# An antibody Fv against a HicB family antitoxin

The surface this binder covered was made of a short stretch of strand and loop, the start of a helix, and an extended segment near the C-terminus. It belongs to a type II toxin-antitoxin system HicB family antitoxin from Desulfovibrionaceae.

Target sequence: MRITIQMTQESDLVWRASALELPEVEARGESPQRAAQKVQALALRRLAERLEGDDFVPVLEDIAFDMPYFEPVAER

Starting Fv, heavy and light variable domains: VH: DVKLQESGGGLVQPGGSLKLSCAASGFTIDKYLMSWVRQTPEKRLEWVAYITSEEGKTYYPDTVKGRFTISRDNAKNTLYLQMNSLKEDTAMYYCARSRRNKKYGNYMDVWGAGTTVTVSS VL: DIQMTQSPSSLSASLGGKVTITCKASQDLLRFLAWYQHKPGKGPRLLIHYASRLQPGIPSRFSGSGSGRDYSFSISNLEPEDIATYYCLQTSPPSTFGGGTKLEIK

Predicted structure:
Amino acid sequence: MRITIQMTQESDLVWRASALELPEVEARGESPQRAAQKVQALALRRLAERLEGDDFVPVLEDIAFDMPYFEPVAER
Amino acid sequence: DVKLQESGGGLVQPGGSLKLSCAASGFTIDKYLMSWVRQTPEKRLEWVAYITSEEGKTYYPDTVKGRFTISRDNAKNTLYLQMNSLKEDTAMYYCARSRRNKKYGNYMDVWGAGTTVTVSS
Amino acid sequence: DIQMTQSPSSLSASLGGKVTITCKASQDLLRFLAWYQHKPGKGPRLLIHYASRLQPGIPSRFSGSGSGRDYSFSISNLEPEDIATYYCLQTSPPSTFGGGTKLEIK
């Protein structure tokens, strides 16, 4: 399963990260690294809850996290 | 025109004190994260203080914590660095403004030309 | 704190040539990295932020790239005004700087 980390700086010292594939997984941190790590932890816990819940969930073979890249564009 | 101009540098004895000023024009300093960065005689750049735009929270590395104080006077649009108990602090001191972008993060986009502080007997 | 290792510490190159400077970080910067030019008697000049985003007014012969922990900065078609010291900087407060690269043109 691939999980895409999205990232936005909200203030001087506040970064918000979220997981595209797990919409309610989000976290804030004092650095982009801390925000990303918190989202990774929450995502792993959510996946663990799904597996433990005995719902019809496929076996997970791997988990990968993709970090965001915003292509630089000329500003108008 | 956005501009930063430092002043207040000079020669000072070990254990002495000095207050640097950074006059800003073309923008309002309380809207930006503001920093003091120094260049050592070895030509290394290192941060020595910053103050946030929102709450005006201040931050320092361990090398200057307790000796240096960053502050701002919004009415004068001026940033300050009070330096006490000076020792191995000889450097060119710069003030810098950080711009923020939601996608691209922080970046120091405007710097002053610097003011020299020399600590010697 | 994030440690920044900049290489090389000095360069000598010919007019019209190309140089490349690298920075390696102790952890993933998520592309939050900038490149600065510094000349004596002046303040540092921002060239590039977000690893590859060129500042307005900076010539396109300056470029940056990289991700994760490894970043590169290049100057092509070297001109005499490019004589300077160049620094990388991770841009999340508190910012940390590379050791600098002094560029000379022979």
């Amino acid at each position: 399963m691939r999980i895409t980390i999205q990232m936005t700086q909200e203030s001087d010292l506040v970064w918000r990260a979220s997981a595209l594939e797990l919409p309610e997984v989000e976290a804030r941190g004092e650095s982009p690294q801390r925000a990303a790590q918190k989202v990774q932890a929450l995502a792993l816990r959510r996946l663990a809850e799904r597996l433990e819940g005995d719902d019809f969930v496929p076996v997970l073979e791997d988990i990968a996290f993709d970090m965001p890249y915003f292509e630089p564009v000329a500003e108008r | 025109d956005v501009k930063l101009q430092e002043s207040g540098g000079g020669l000072v004895q070990p254990g002495g004190s000095l207050k640097l000023s950074c006059a800003a024009s073309g923008f309002t300093i309380d809207k930006y994260l503001m920093s003091w960065v120094r260049q050592t005689p070895e030509k290394r750049l290192e941060w020595v203080a910053y103050i946030t735009s929102e709450e005006g929270k201040t931050y320092y590395p361990d090398t200057v914590k307790g000796r240096f104080t960053i502050s701002r006077d919004n009415a004068k649009n001026t940033l300050y660095l009070q330096m006490n108990s000076l020792k191995e602090d000889t450097a060119m001191y710069y003030c810098a403004r950080s711009r923020r972008n939601k996608k691209y993060g922080n970046y120091m986009d405007v710097w002053g030309a610097g003011t020299t502080v020399t600590v010697s007997s | 704190d994030i440690q920044m290792t900049q290489s090389p510490s000095s360069l000598s190159a010919s007019l019209g040539g190309k140089v490349t400077i690298t920075c390696k970080a102790s952890q993933d910067l998520l592309r939050f990295l900038a490149w600065y030019q510094h000349k004596p008697g002046k303040g540092p000049r921002l060239l590039i932020h977000y690893a590859s985003r060129l500042q307005p007014g900076i010539p396109s012969r300056f470029s940056g790239s990289g991700s994760g922990r490894d970043y590169s900065f290049s100057i092509s078609n070297l001109e005499p005004e490019d004589i300077a010291t160049y620094y990388c900087l991770q841009t999340s407060p508190p910012s940390t700087f590379g050791g600098g690269t002094k560029l000379e043109i022979k």

Numbering runs sequentially along each chain, without an antibody numbering scheme. All structures and binding effects here are model predictions, and experiments might show otherwise. Each round mutated the best design so far, the incumbent, and was judged against it.

## Round 1: heavy-chain E to Y at position 54

This CDR-H2 mutation was predicted to be very harmful. E54 had sat near the target's D12, so removing a like charge might have looked attractive. With tyrosine, however, the complex could not be modelled reliably. Perhaps the ring was too bulky beside that loop.

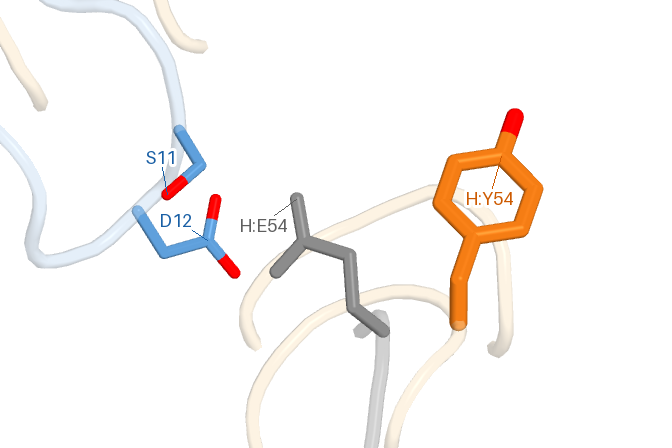
Heavy-chain E to Y at position 54 near target S11 and D12, with the old side chain gray, the new one orange and target residues blue. In every panel, a dashed line is a polar contact in that particular model; the text counts only contacts that most of the models share.

## Round 2: light-chain L to V at position 29

The prediction here was harmless, with no real gain, so the incumbent stayed. Both CDR-L1 side chains only grazed the target's Q33, which may explain the tolerance. Elsewhere, heavy-chain Y104 gained packing against target P72.

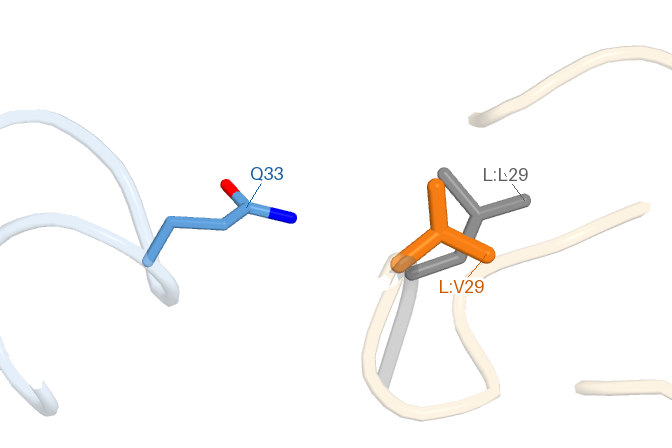
Light-chain L to V at position 29, with target Q33.

## Round 3: heavy-chain T to N at position 52

Asparagine was predicted to be harmful. The CDR-H2 threonine had rested against the target's D12 and L13, and its replacement kept only D12. A methyl-bearing side chain probably suited the leucine better than a polar amide did.

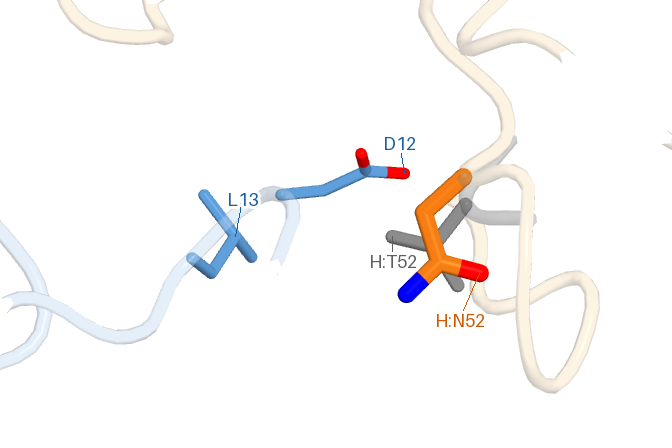
Heavy-chain T to N at position 52, with target D12 and L13.

## Round 4: light-chain R to E at position 53

Reversing this CDR-L2 charge came out as harmful in the prediction. R53 had lain against the target's P72 and E75 and formed a salt bridge with the latter. The variant had no dependable placement, plausibly because it offered an acid to an acid.

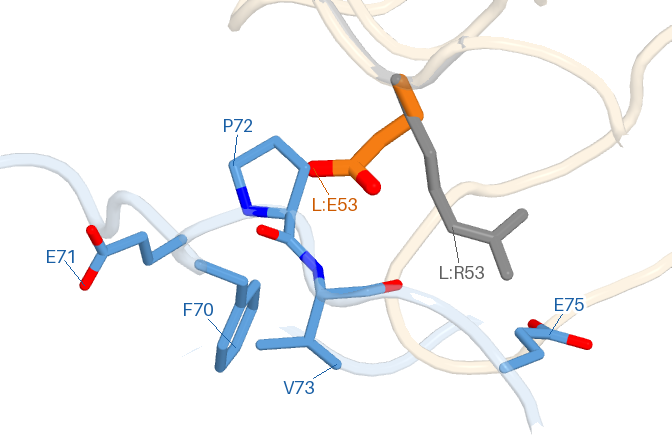
Light-chain R to E at position 53, laid onto the earlier pose, with target F70 through V73 and E75.

## Round 5: heavy-chain L to E at position 33, E to Q at 54 and K to R at 103

Together, these mutations were predicted to be very harmful. L33 had touched the target's D12, E54 had been near it, and K103 had leaned on target F70. The new binding arrangement was uncertain. A fresh negative charge beside D12 was one suspect, but no mutation was tested alone.

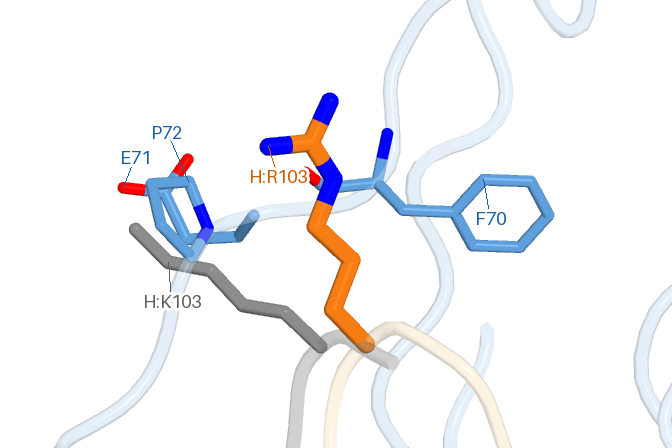
Heavy-chain K to R at position 103, with target F70, E71 and P72.

## Round 6: heavy-chain Y to N at position 50 and Y to K at 104, light-chain Y to A at 50

The model rated this combination harmful. Heavy-chain position 50 lost its faint touch on target L13, and light-chain position 50 lost its packing on target F70. Heavy-chain K104 and light-chain R31 and F32 now met F70 instead. Light-chain S92 gained a hydrogen bond to target Q33, while heavy-chain N106 lost one to Q9. The rearranged contacts apparently could not make up for three tyrosines.

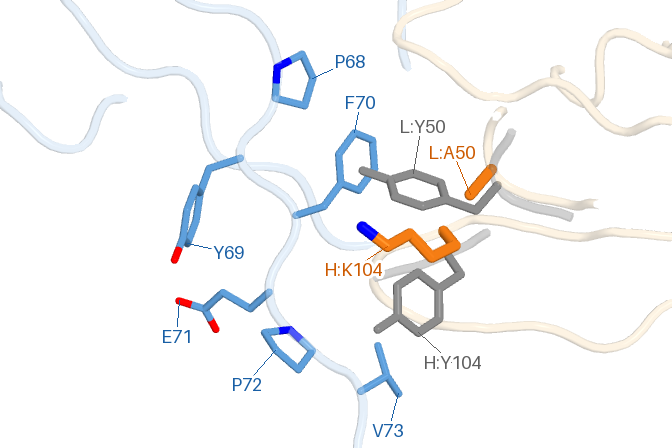
Heavy-chain Y to K at position 104 and light-chain Y to A at position 50, with target P68 through V73.

## Round 7: heavy-chain G to M at position 105

A very harmful effect was predicted. This CDR-H3 glycine had just brushed the target's Q9 and W15, and methionine left the pose unresolved. There may have been no room for a side chain, or the loop may have needed glycine's backbone freedom.

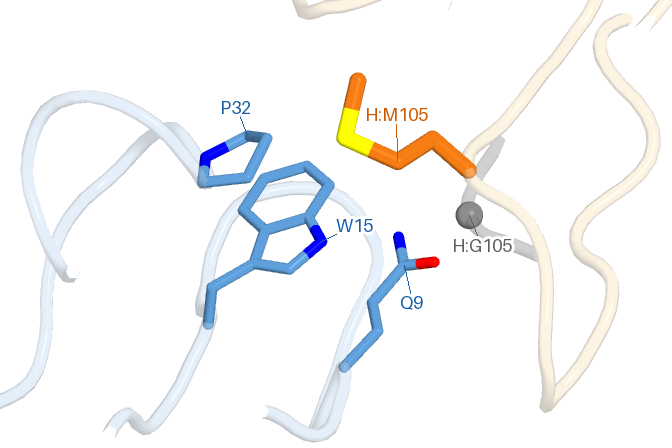
Heavy-chain G to M at position 105, with target Q9, W15 and P32.

## Round 8: light-chain F to L at position 32

Leucine in this CDR-L1 position was computed to be harmful. The phenylalanine had packed against the target's W15 and P32, and without it no trustworthy complex emerged. Tryptophan and proline both pair well with flat rings, so hydrophobicity alone was probably insufficient.

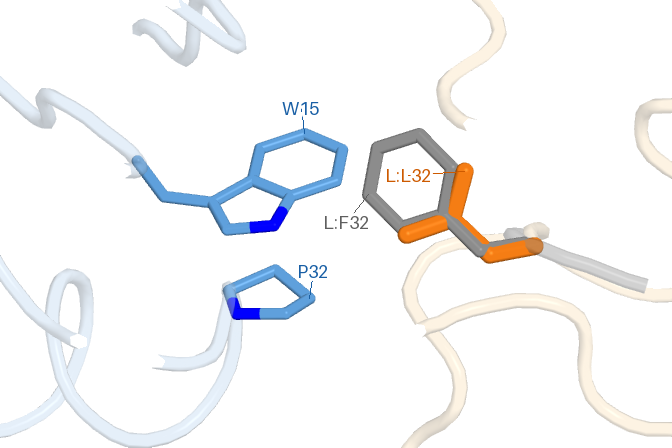
Light-chain F to L at position 32, with target W15 and P32.

## Round 9: light-chain Y to R at position 50

This mutation was predicted to be harmful. The CDR-L2 tyrosine had rested on the target's F70, whereas the arginine variant could not be docked with confidence. F70 seemed to prefer an aromatic partner to a flexible, charged one.

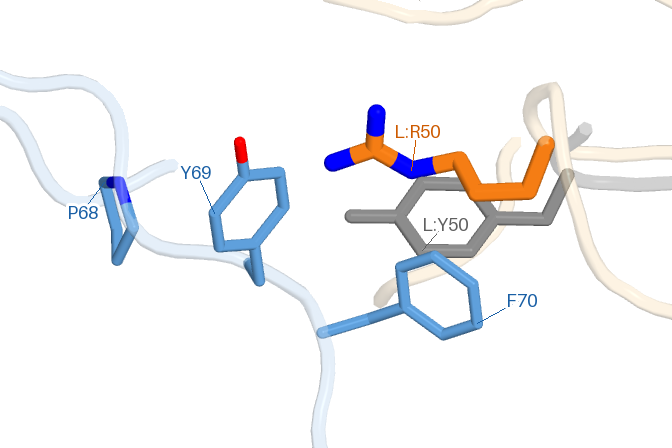
Light-chain Y to R at position 50, with target P68, Y69 and F70.

## Round 10: heavy-chain N to P at position 106

Proline was expected to be harmless, and the incumbent remained. The CDR-H3 asparagine had hydrogen-bonded to the target's Q9 through backbone and side chain. Proline instead packed against Q9 and W15, while light-chain R53 lost its hold on target E75. The new packing may have offset the lost polar contacts.

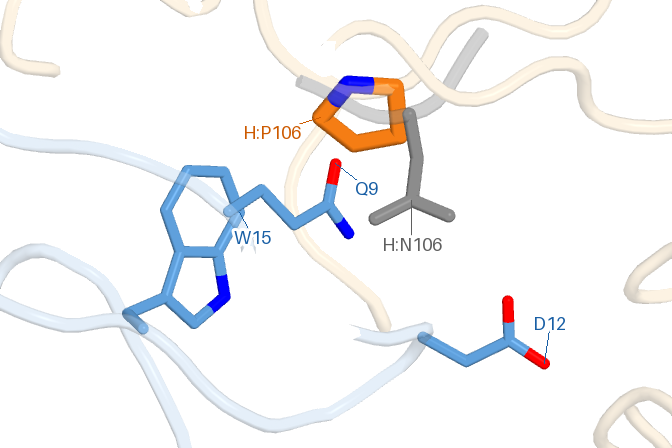
Heavy-chain N to P at position 106, with target Q9, D12 and W15.

## Round 11: light-chain F to Y at position 32

Tyrosine was predicted to be helpful, and this design became the incumbent. The ring kept target P32, though its packing on W15 dropped away in this model. The gains lay elsewhere: heavy-chain Y104 packed on target P72, and both it and light-chain R53 hydrogen-bonded to the backbone of V73. The added hydroxyl may have helped settle neighbouring loops, but it showed no bond of its own to the target.

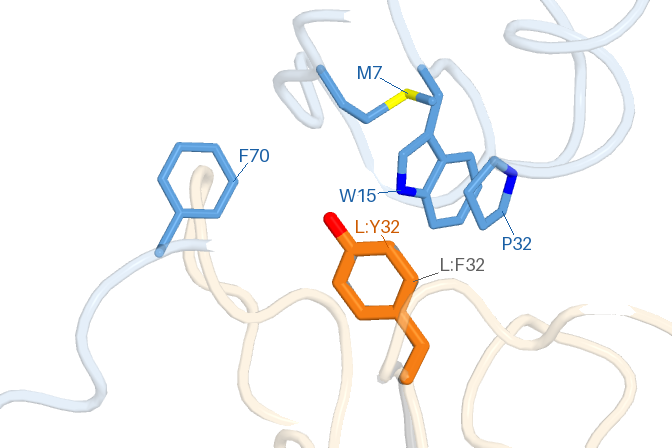
Light-chain F to Y at position 32, with target M7, W15, P32 and F70.

## Round 12: light-chain S to D at position 92

The computed effect was very harmful. This CDR-L3 serine had sat against the target's P32, and aspartate gave no convincing pose. Burying a charge against proline would be costly, which may be the reason.

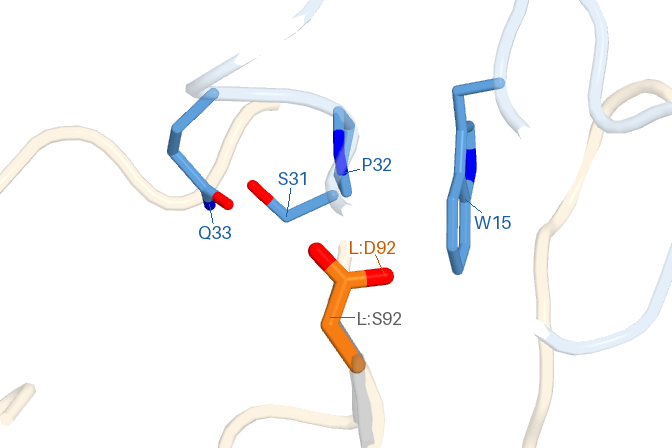
Light-chain S to D at position 92, laid onto the earlier pose, with target W15, S31, P32 and Q33.

## Round 13: heavy-chain Y to G at position 104

Glycine was predicted to be very harmful. In the incumbent, this CDR-H3 tyrosine lay along the target's F70, E71 and P72 and hydrogen-bonded to the backbone of E71 and V73. Glycine merely skimmed target Q9. Heavy-chain K102 and N106 lost backbone bonds to Q9, although G105 gained one, and light-chain R53 let go of V73. The tyrosine thus appeared to support contacts beyond its own.

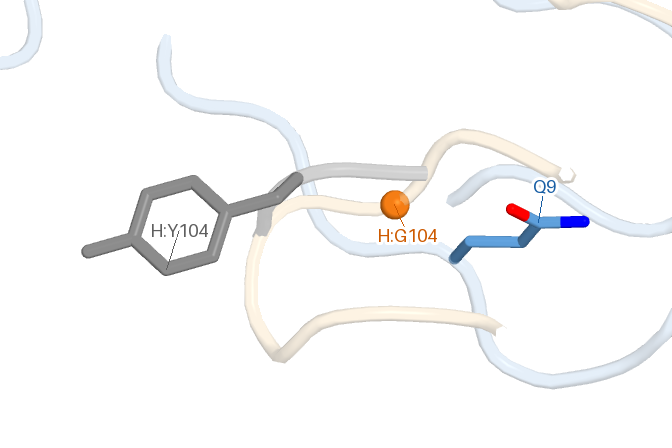
Heavy-chain Y to G at position 104, with the old binder laid onto the new pose and target Q9 drawn.

## Round 14: heavy-chain Y to L at position 104, light-chain Y to I at 50 and R to Y at 53

For this trio, the prediction was very harmful. The original residues had all gripped the target's C-terminal segment, combining packing with backbone hydrogen bonds at F70, E71 and V73 and a salt bridge to E75. No reliable pose survived. Leucine and isoleucine cannot make side-chain hydrogen bonds, and tyrosine lacks arginine's charge, but their shares of the damage could not be separated.

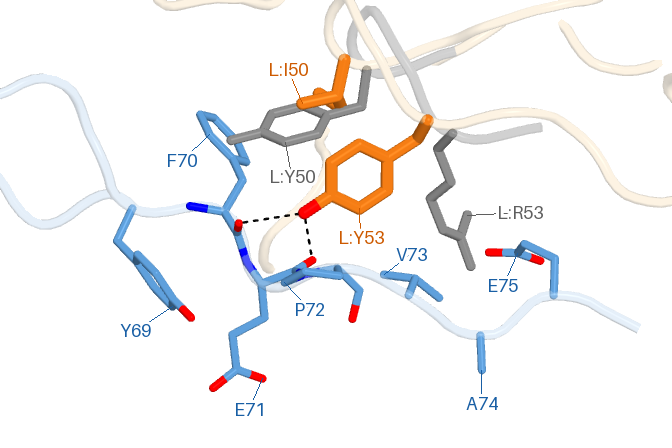
Light-chain R to Y at position 53 and Y to I at position 50, with target Y69 through E75.

## Round 15: heavy-chain R to E at position 99 and R to S at 100, light-chain T to Q at 91

This set was predicted to be helpful and was carried forward. Heavy-chain position 99 and light-chain position 91 had no consistent target contact before or after. R100 had packed on the target's Q9 and S11 and formed a salt bridge with D12, whereas serine only brushed Q9 and D12.

Meanwhile, light-chain L29, L30 and S92 all gained contacts with target Q33. Heavy-chain N106 lost its backbone bond to Q9, and light-chain R53 and S92 lost packing on E75 and P32, respectively. The Fv may have settled differently against the helix, though no single mutation could take the credit.

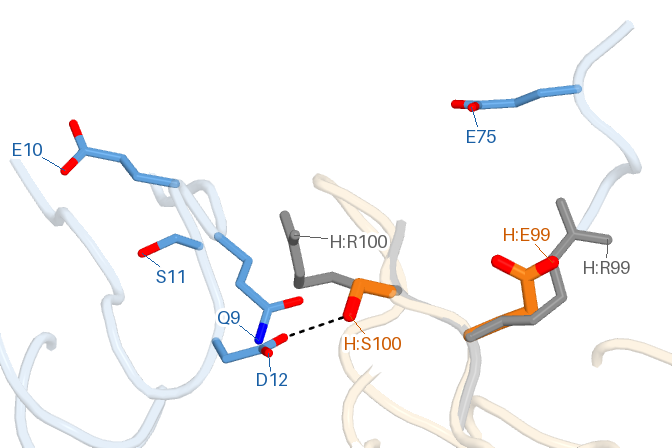
Heavy-chain R to S at position 100 and R to E at position 99, with target Q9 through D12 and E75.

## Round 16: heavy-chain S to A at position 98

Alanine was modelled as helpful, giving a new incumbent. Neither residue contacted the target steadily. Yet heavy-chain L33 now packed on target L13, S100 packed on D12, and the N101 backbone bonded to Q9. The effect was presumably indirect, perhaps through the shape of CDR-H3 at its base.

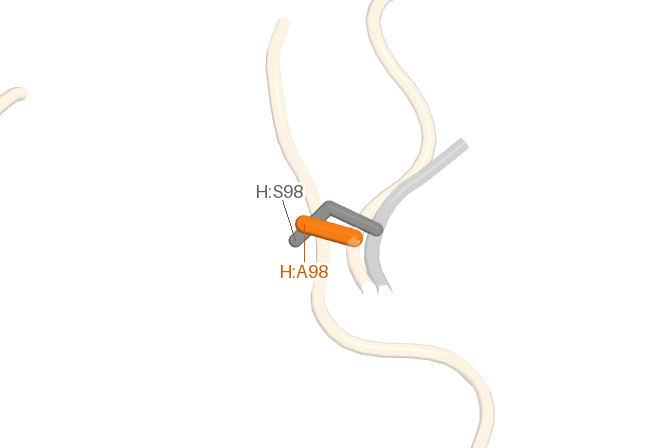
Heavy-chain S to A at position 98, with no target residue close enough to be drawn.

## Round 17: light-chain Y to F at position 32

Restoring phenylalanine was predicted to be very harmful, so tyrosine stayed. In this background both rings packed on the target's W15 and P32, and the only contact lost was heavy-chain Y104's packing on target E71. That hardly explained so large a drop, but the direction agreed with round 11: the hydroxyl mattered.

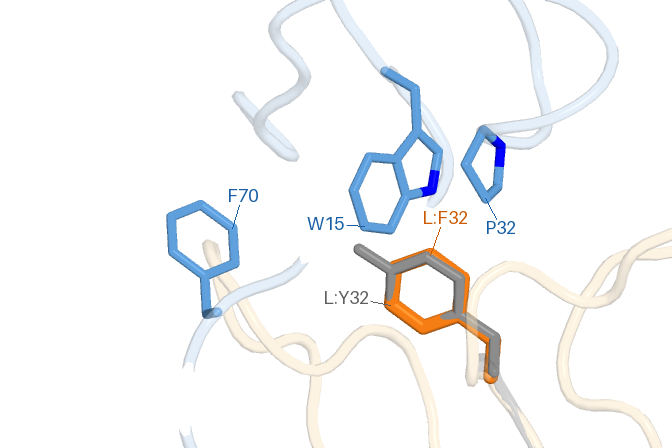
Light-chain Y to F at position 32, with target W15, P32 and F70.

## The best design and what this target wants

The round 16 design was best overall, with a confidently modelled interface and predicted binding far better than the start. It carried heavy-chain A98, E99 and S100 and light-chain Y32 and Q91.

Its sequence: VH: DVKLQESGGGLVQPGGSLKLSCAASGFTIDKYLMSWVRQTPEKRLEWVAYITSEEGKTYYPDTVKGRFTISRDNAKNTLYLQMNSLKEDTAMYYCARAESNKKYGNYMDVWGAGTTVTVSS VL: DIQMTQSPSSLSASLGGKVTITCKASQDLLRYLAWYQHKPGKGPRLLIHYASRLQPGIPSRFSGSGSGRDYSFSISNLEPEDIATYYCLQQSPPSTFGGGTKLEIK

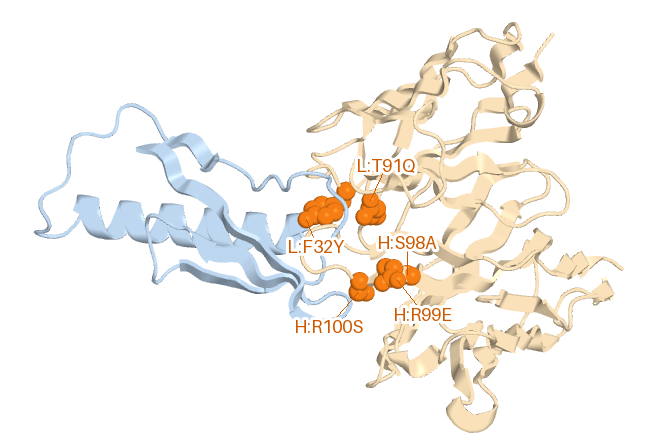
The final complex, with the target pale blue, the binder pale orange and side chains that differ from the start as orange spheres.

The predictions favored tyrosines at the core of the interface: light-chain Y32 against target W15 and P32, light-chain Y50 against F70, and heavy-chain Y104 along F70 to P72. The latter two, with light-chain R53, also hydrogen-bonded to the backbone of the target's C-terminal segment.

Around target Q9, D12 and L13, the favored design used heavy-chain T52 for packing, S53 and S100 as small hydrogen-bonding partners, and the CDR-H3 backbone to engage Q9. A salt bridge to D12 was dispensable in that setting. Behind the contacts, alanine was preferred to serine at heavy-chain position 98.

The predictions argued against acids at light-chain positions 53 and 92, facing target E75 and P32. They also disfavored tyrosine at heavy-chain position 54, bulk in place of heavy-chain G105, and replacing the core tyrosines, even with phenylalanine at light-chain position 32.